On this target, a DUF4387 domain-containing protein from Aminobacterium, the binder covers a helical stretch near the C-terminus, the end of another helix, and parts of the loops and strands around them. The surface mixes aromatic and aliphatic side chains with glutamines, a few charges and exposed backbone. The binder is a nanobody of 115 residues. Every structure and every effect on binding described here is computed, and none has been measured.

The target sequence is: MKTKNICDLARTVRSKNAGSFMITLEIIFSDRSIYEKVKQSGVVTQEAIARAYDVPTEKVLDFMFFDPGMGIKANIRRSIASGGPSETDVYGCQQYAPLFSLEVPWDE

The starting nanobody is: QVQLQESGGGLVQAGGSLRLSCAVSGILSSIRAMYWYRQAPGKQRELVAIIARSGRTVYADSAKGRFTISRDNTKNTVYLQMDNLKPEDTAVYYCNAFKQLEDYWGQGTQVTVSS

Structure prediction before any mutation:
Amino acid sequence: MKTKNICDLARTVRSKNAGSFMITLEIIFSDRSIYEKVKQSGVVTQEAIARAYDVPTEKVLDFMFFDPGMGIKANIRRSIASGGPSETDVYGCQQYAPLFSLEVPWDE
Amino acid sequence: QVQLQESGGGLVQAGGSLRLSCAVSGILSSIRAMYWYRQAPGKQRELVAIIARSGRTVYADSAKGRFTISRDNTKNTVYLQMDNLKPEDTAVYYCNAFKQLEDYWGQGTQVTVSS
């Protein structure tokens, strides 16, 4: 089965800290037909995001498809406070890389 | 708990190359994302490169075309190949692991590029 990575299909894949114990995730598309195909594929789910981040499914909160904006959103609750020694990533802007595990069936 | 040990830093002339290594305790293939950051004196720590478990990479603009991040899961090691080095690349380079929503950092390795 041929697949495409979510990062090749989306316009934007990003993350942000929301306080010390939460990461917000967004996957935003620019093409309606691509967004709908990804949504209808059933690949991106609360459970899939939990597997990508190696956390229990209940840590993934507020999972939704935001159809007007062609976006997929979720929050993930941390058990351990966010942080590293770097101020440049205080908001968790670099923690989207686990979403790169999402592969969508794609026939072209 | 993940422990990280960087190596491969040193003094090099402009235009030269270095390969940094980050030895990872435990199983690298279980870690969702690995990162290289750097921090020059008096500056904030900045992203250099990302490699996801899938093998996909992202580079900061300053690193594109000159630096290559890679991983070898059998050796539990992440690499940063740095080519065509410039004096502005002088910094302490840090390896970072992101596992189960927690960041783990190495102690850093100094890279100094002389003119």
């Amino acid at each position: 089965m041929k697949t495409k990575n979510i990062c090749d299909l989306a316009r934007t894949v990003r993350s942000k800290n929301a306080g010390s114990f939460m990461i917000t995730l967004e996957i935003i598309f620019s093409d309606r037909s691509i967004y709908e195909k990804v949504k209808q594929s059933g690949v991106v789910t609360q459970e899939a995001i939990a597997r990508a981040y190696d956390v229990p499914t209940e840590k993934v909160l507020d999972f939704m498809f935001f159809d007007p904006g062609m976006g997929i959103k979720a929050n993930i609750r941390r058990s351990i406070a966010s942080g590293g020694p770097s101020e440049t990533d205080v908001y968790g802007c670099q923690q989207y890389a686990p979403l790169f595990s999402l592969e969508v069936p794609w026939d072209e | 708990q993940v422990q990280l040990q960087e190596s491969g830093g040193g003094l090099v002339q402009a235009g030269g190359s270095l390969r940094l290594s980050c030895a990872v305790s435990g199983i690298l293939s279980s870690i969702r994302a690995m990162y290289w950051y750097r921090q020059a004196p008096g500056k904030q720590r900045e992203l250099v490169a990302i490699i996801a478990r899938s093998g996909r990479t992202v580079y900061a603009d300053s690193a594109k075309g000159r630096f290559t991040i890679s991983r070898d899961n059998t050796k539990n090691t992440v690499y940063l190949q740095m080519d065509n080095l410039k004096p502005e690349d002088t910094a302490v380079y840090y390896c970072n692991a992101f596992k189960q929503l927690e960041d783990y950092w190495g102690q850093g390795t100094q890279v100094t590029v002389s003119s």

Residues are numbered sequentially along each chain, without an antibody numbering scheme, and mutations always belong to the binder. Each trial is made from the best design so far, called the reference, and compared with it. The starting nanobody is the first reference.

What does Y35D do in CDR1? Computed binding goes down. The binder's Y35 rests against the target's Q94 and hydrogen bonds to its backbone, whereas the aspartate variant cannot be placed on the target with confidence. Aspartate is much shorter, and it probably brings a charge to the interface without reaching the same partner. Tyrosine stays.

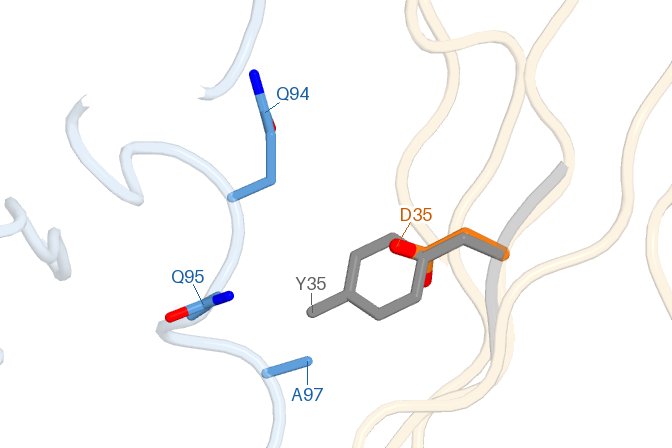
Y35D, laid onto the earlier design's pose near the target's Q94, Q95 and A97, with the old side chain in gray, the new one in orange and target residues in blue. Each close-up shows one of several predicted models, with close polar atoms joined by dashes; the text counts only contacts that most of the models share.

How does R56E fare in CDR2? Predicted binding is reduced, and the modelled complex becomes uncertain. In the reference, the binder's R56 lies against the target's N5 and F100 and forms a salt bridge with its D8. Glutamate would put a negative charge near that aspartate, so repulsion is a plausible cause. The mutation is dropped.

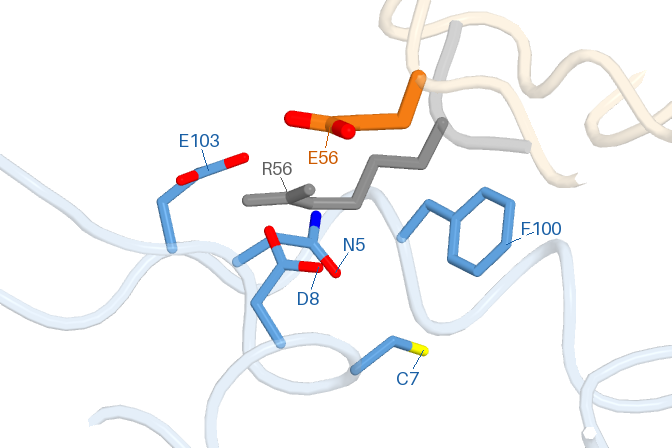
R56E with the target's N5, C7, D8, F100 and E103.

What about R56P at the same position? Computed binding goes up. Proline gives up the salt bridge to the target's D8 and the contact with N5, but it keeps F100 and now touches C7. The binder's S54 also gains a hydrogen bond to the backbone of the target's F100. The salt bridge is evidently dispensable: a compact nonpolar ring seems to suit this patch, and it may also steady CDR2 by restricting the backbone. The R56P design becomes the reference.

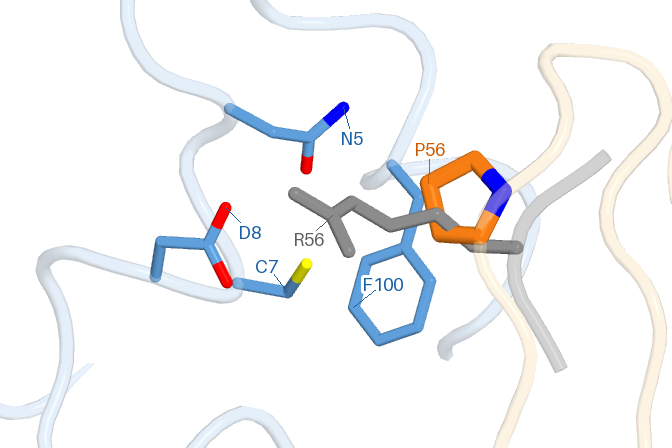
R56P beside the target's N5, C7, D8 and F100.

What happens with F98N in CDR3? Predicted binding is sharply reduced. The binder's F98 sits against the target's Y53, Q95 and P98, and with asparagine no reliable arrangement of the complex emerges. A small polar amide is probably a poor cover for the tyrosine and proline rings, which favor a nonpolar neighbor. The reference is kept.

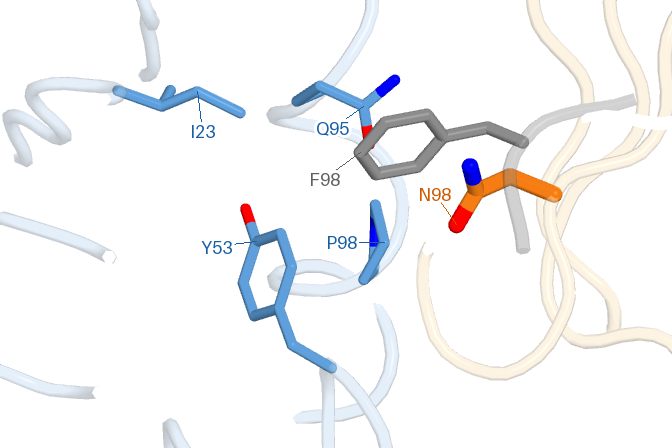
F98N among the target's I23, Y53, Q95 and P98.

How does the design respond to R32W in CDR1? Computed binding goes down a long way. The binder's R32 hydrogen bonds to the backbone of the target's R51, lies along A52, D54 and P98, and makes a salt bridge with D54. The tryptophan variant has no trustworthy pose to inspect. Its broad, rigid ring may not fit where a flexible arginine does, and this trial alone cannot say whether the arginine's own contacts matter. The mutation is discarded.

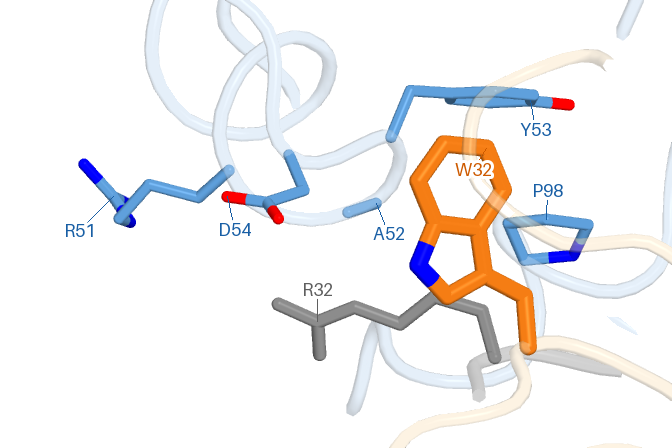
R32W with the target's R51, A52, Y53, D54 and P98.

What comes of F98L/D103N, both in CDR3? Predicted binding is greatly improved. The binder's L98 keeps the target's Q95 and P98 but no longer touches Y53, and its N103 hydrogen bonds to Q95 just as the aspartate did. Elsewhere, the binder's R32, A52 and S54 gain contact with the target's Y53, A97 and S101, respectively, while the binder's L101 loses its packing against V55 and R78.

Leucine may let the nanobody settle closer to the helix, and asparagine may make the hydrogen bond without the cost of shielding a charge from water. Neither mutation is tested alone, so the gain belongs to the pair. Both enter the reference.

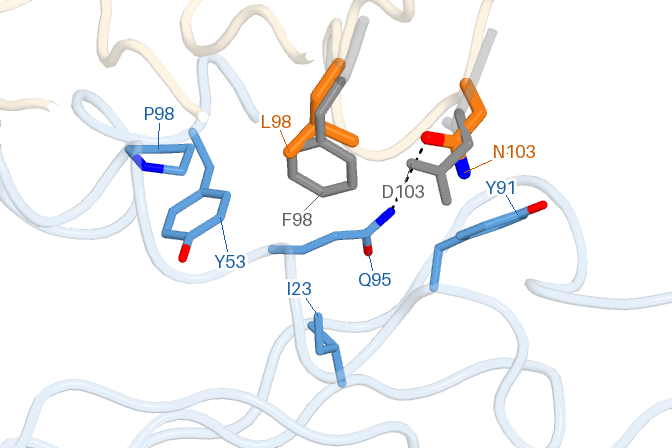
F98L/D103N with the target's I23, Y53, Y91, Q95 and P98.

What is the effect of A33P/S54N, in CDR1 and CDR2? Computed binding goes down steeply. The binder's P33 adds the target's A97 to the contact that alanine made with P98. Its N54 trades serine's hydrogen bond to the backbone of the target's F100 for bonds to the S101 backbone and E103. The binder's Q100 gains the target's V55, while its R32 loses Y53 and the backbone bonds to R51 and A52. Despite the new contacts, either the proline or the larger asparagine may disturb how the loops sit, and the two cannot be separated here. Neither is kept.

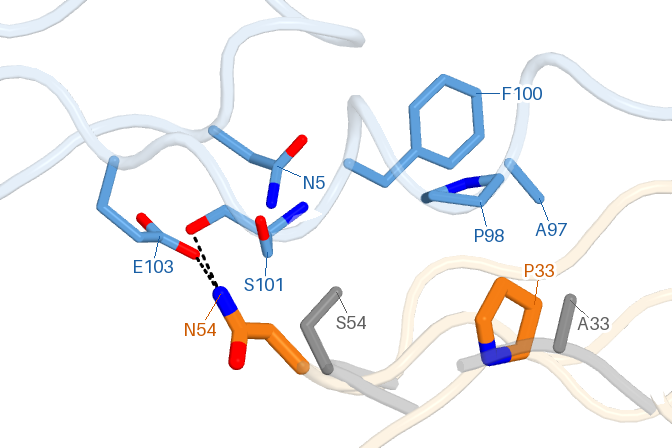
A33P/S54N near the target's N5, A97, P98, F100, S101 and E103.

Where does Y35M/S54I, also in CDR1 and CDR2, leave the design? Predicted binding is much reduced, with no dependable model of the complex. Methionine cannot reproduce the hydrogen bond from the binder's Y35 to the backbone of the target's Q94. Isoleucine puts a branched side chain where a small serine met the target's F100 and S101. Either change could be responsible, and the reference stands.

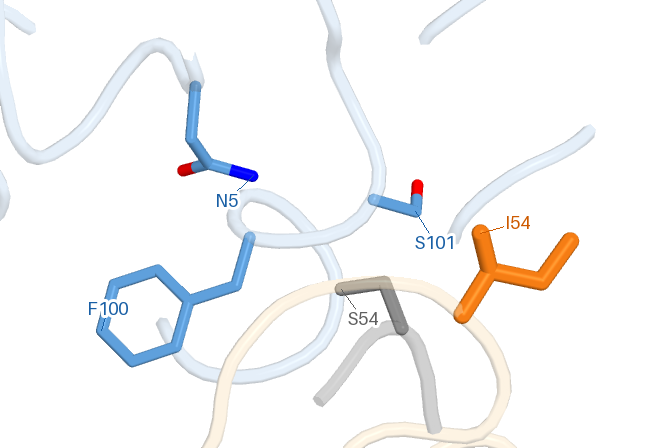
The S54I mutation with the target's N5, F100 and S101.

What does S54F do by itself? Computed binding again goes down by a wide margin. Phenylalanine still touches the target's S101, but the hydrogen bond to the F100 backbone is gone. The binder's A52 also loses the target's F100, and its R32 loses Y53. Losses beyond the mutated site suggest that the ring pushes the nanobody away from the helix. Serine remains.

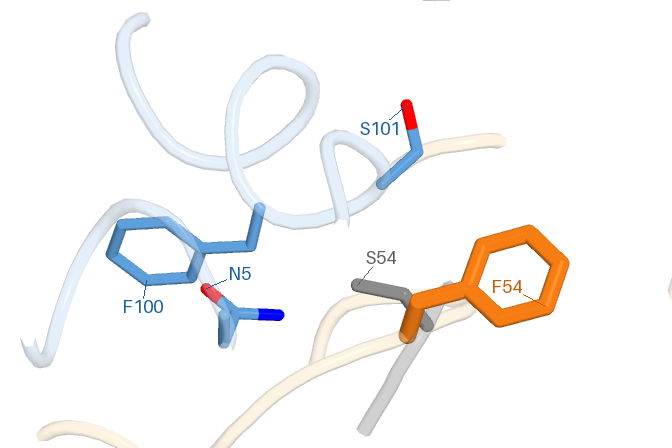
S54F next to the target's N5, F100 and S101.

How does R32A play out in CDR1? Predicted binding is improved. Alanine keeps only the contact with the target's P98, giving up arginine's backbone bonds to R51 and A52, its packing on A52, Y53 and D54, and its salt bridge. However, the binder's R53 in CDR2 now bonds to the backbone of the target's A52 and pairs with D54.

A small residue at position 32 appears to make room for another arginine to take over, which would also fit the result with bulky tryptophan. A residue with many contacts can still be worth replacing. R32A is carried into the reference.

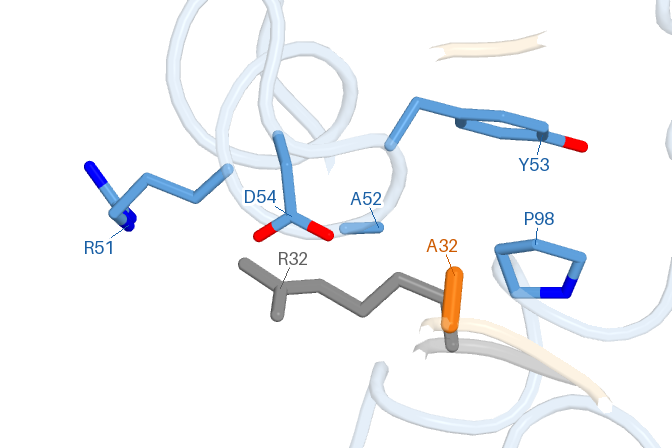
R32A with the target's R51, A52, Y53, D54 and P98.

What follows from L98V in CDR3? Computed binding goes down sharply. Valine keeps the target's Q95 and picks up Y91, but it loses P98. The binder's framework residues Y37 and W105 both lose the target's Y91, and its N103 no longer hydrogen bonds to Q95. Being nonpolar is apparently not enough here: valine is shorter than leucine and branches closer to the backbone, which may shift the surrounding interface. Leucine is retained.

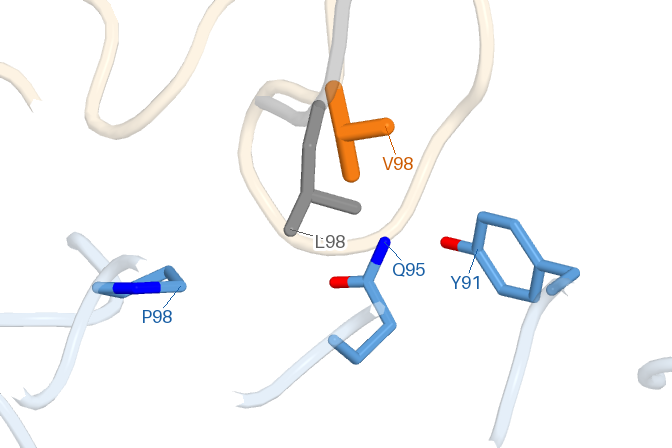
L98V beside the target's Y91, Q95 and P98.

And Q100R, further along CDR3? Predicted binding is essentially unchanged. Like glutamine, the binder's R100 lies against the target's D54 and hydrogen bonds to its backbone. No salt bridge appears in the model, so a positive charge near an acidic residue brings no evident benefit. The reference keeps glutamine.

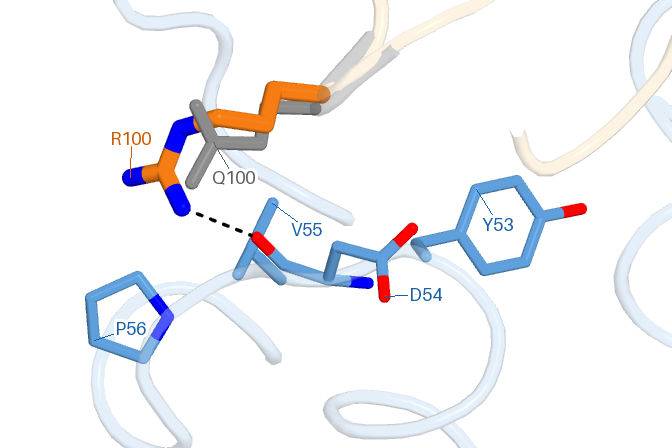
Q100R with the target's Y53, D54, V55 and P56.

What does S54A do in CDR2? Computed binding stays about level. Alanine loses the hydrogen bond to the backbone of the target's F100 but still touches S101, and the binder's L101 regains contact with the target's R78. Set beside the larger residues tried at position 54, this suggests that small size matters more than the hydroxyl. With no clear gain, serine stays.

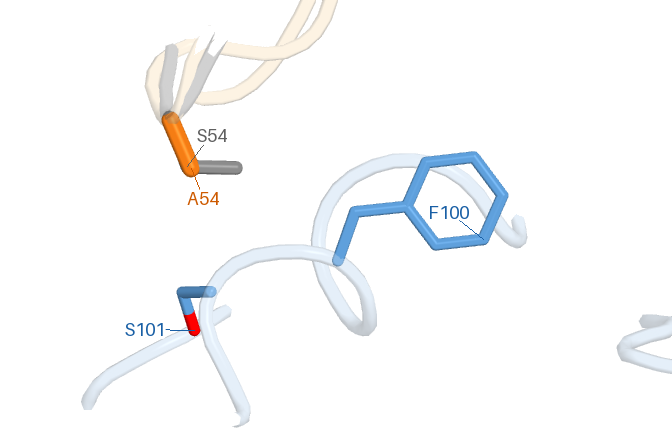
S54A against the target's F100 and S101.

How do the CDR3 mutations Q100R/E102D fare together? Predicted binding is reduced. The binder's R100 still lies against the target's D54, though now without the backbone hydrogen bond. Its D102 only grazes the target's I80, which the longer glutamate rested against. Since Q100R alone makes little difference, the likely cause is the shorter side chain at 102, by itself or in combination with the arginine. The pair is set aside.

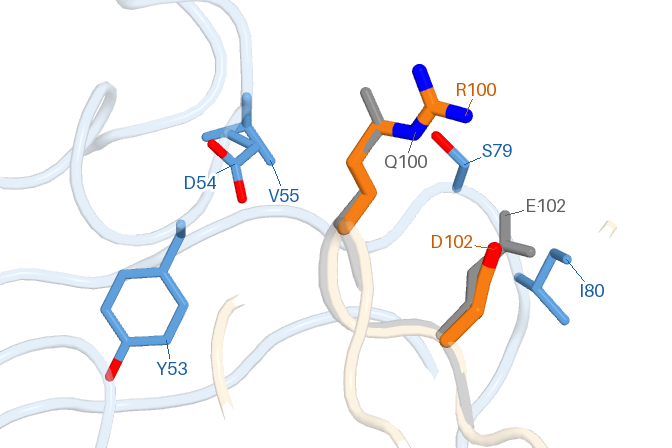
Q100R/E102D with the target's Y53, D54, V55, S79 and I80.

What is the result of A52T/S54A in CDR2? Computed binding goes down a great deal. The binder's T52 touches the target's A97 and F100 as alanine did, and its A54 keeps S101 without serine's backbone bond. Further away, the binder's L47 loses the target's Q94 and its N103 loses the bond to Q95. S54A alone is tolerated, which points to threonine. Its extra bulk may tilt the nanobody off the helix, although its own contacts do not show the problem. The reference is unchanged.

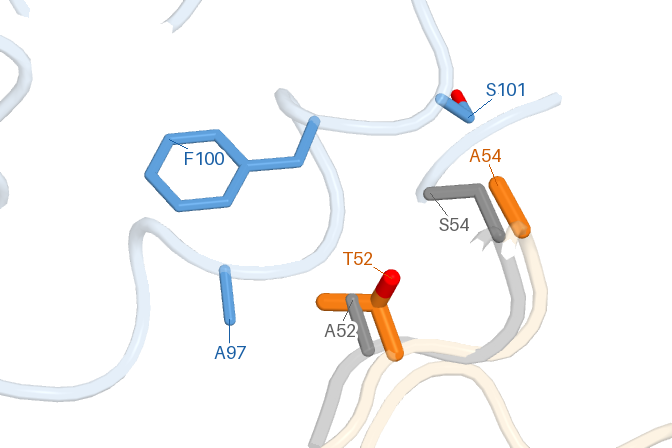
A52T/S54A near the target's A97, F100 and S101.

What happens when CDR1 carries Y35T? Predicted binding is strongly reduced, and the variant's position on the target is uncertain. Threonine has a hydroxyl, as tyrosine does, but holds it close to the main chain. It probably cannot reach the backbone of the target's Q94 or replace the ring's contact with that residue. Y35 is kept.

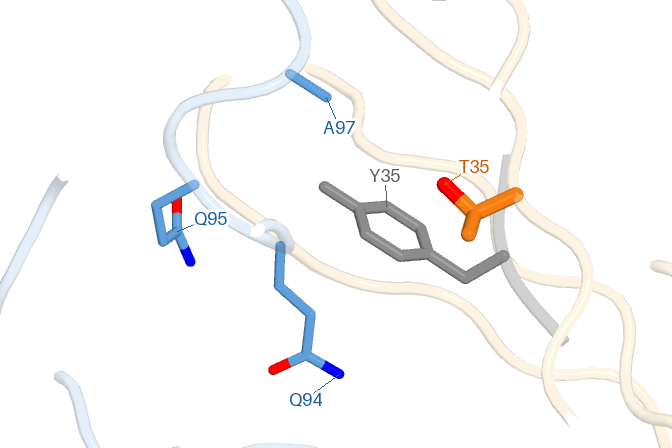
Y35T with the target's Q94, Q95 and A97.

What do S30R/Y35D do together in CDR1? Computed binding goes far down, and the complex cannot be modelled with confidence. In the reference, the binder's S30 just brushes the target's D54, while its Y35 holds Q94 through packing and the backbone bond. Y35D already lowers predicted binding in the starting design, so it is the likelier cause. Arginine at 30 does not rescue it, and its separate effect is unknown. Neither mutation is adopted.

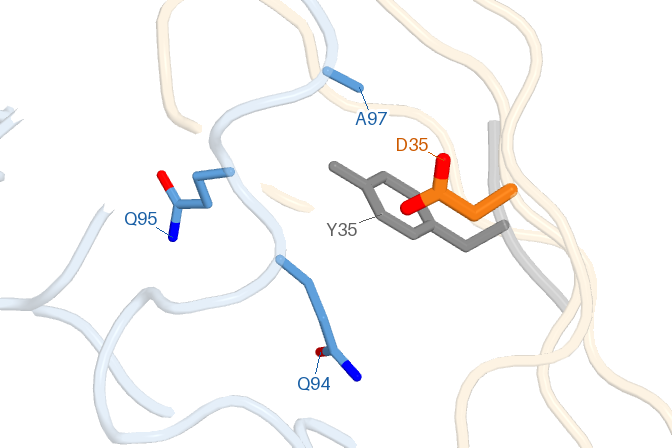
The Y35D mutation beside the target's Q94, Q95 and A97.

The best design overall carries R32A/R56P/F98L/D103N. Its predicted binding is greatly improved over the start, and its interface is modelled with confidence.

Its sequence is: QVQLQESGGGLVQAGGSLRLSCAVSGILSSIAAMYWYRQAPGKQRELVAIIARSGPTVYADSAKGRFTISRDNTKNTVYLQMDNLKPEDTAVYYCNALKQLENYWGQGTQVTVSS

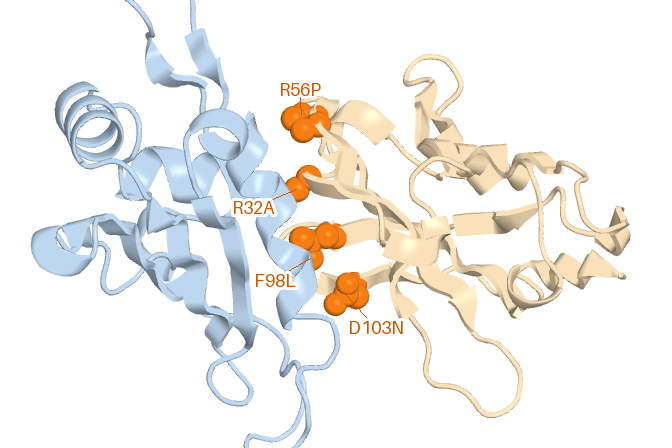
The whole final complex, with the target in pale blue, the binder in pale orange and the side chains that differ from the start as orange spheres.

The predictions favor a binder that fits closely along the target's helical stretch from Q94 to S101. On the binder, that means tyrosine at 35 to reach the target's Q94, and leucine at 98 together with asparagine at 103 to meet its Q95 and P98. Side chains should stay small at binder positions 32, 52 and 54: alanine at the first two, and serine or alanine at the third. Proline at binder position 56 suits the target's C7 and F100.

Around this center, the favored design pairs the binder's R53 with the target's D54, accepts glutamine or arginine at binder position 100, and keeps glutamate at 102 to reach the target's I80. The binder's L101 covers the target's I23, Y53 and I76, and its framework residues Y37, R45 and W105 meet Y91, although no trial mutates these residues or R53.

The changes to avoid in the binder, by these predictions, are replacing Y35 with a shorter residue, putting asparagine or valine at 98, placing a negative charge at 56, and adding bulk at 32, 52 or 54.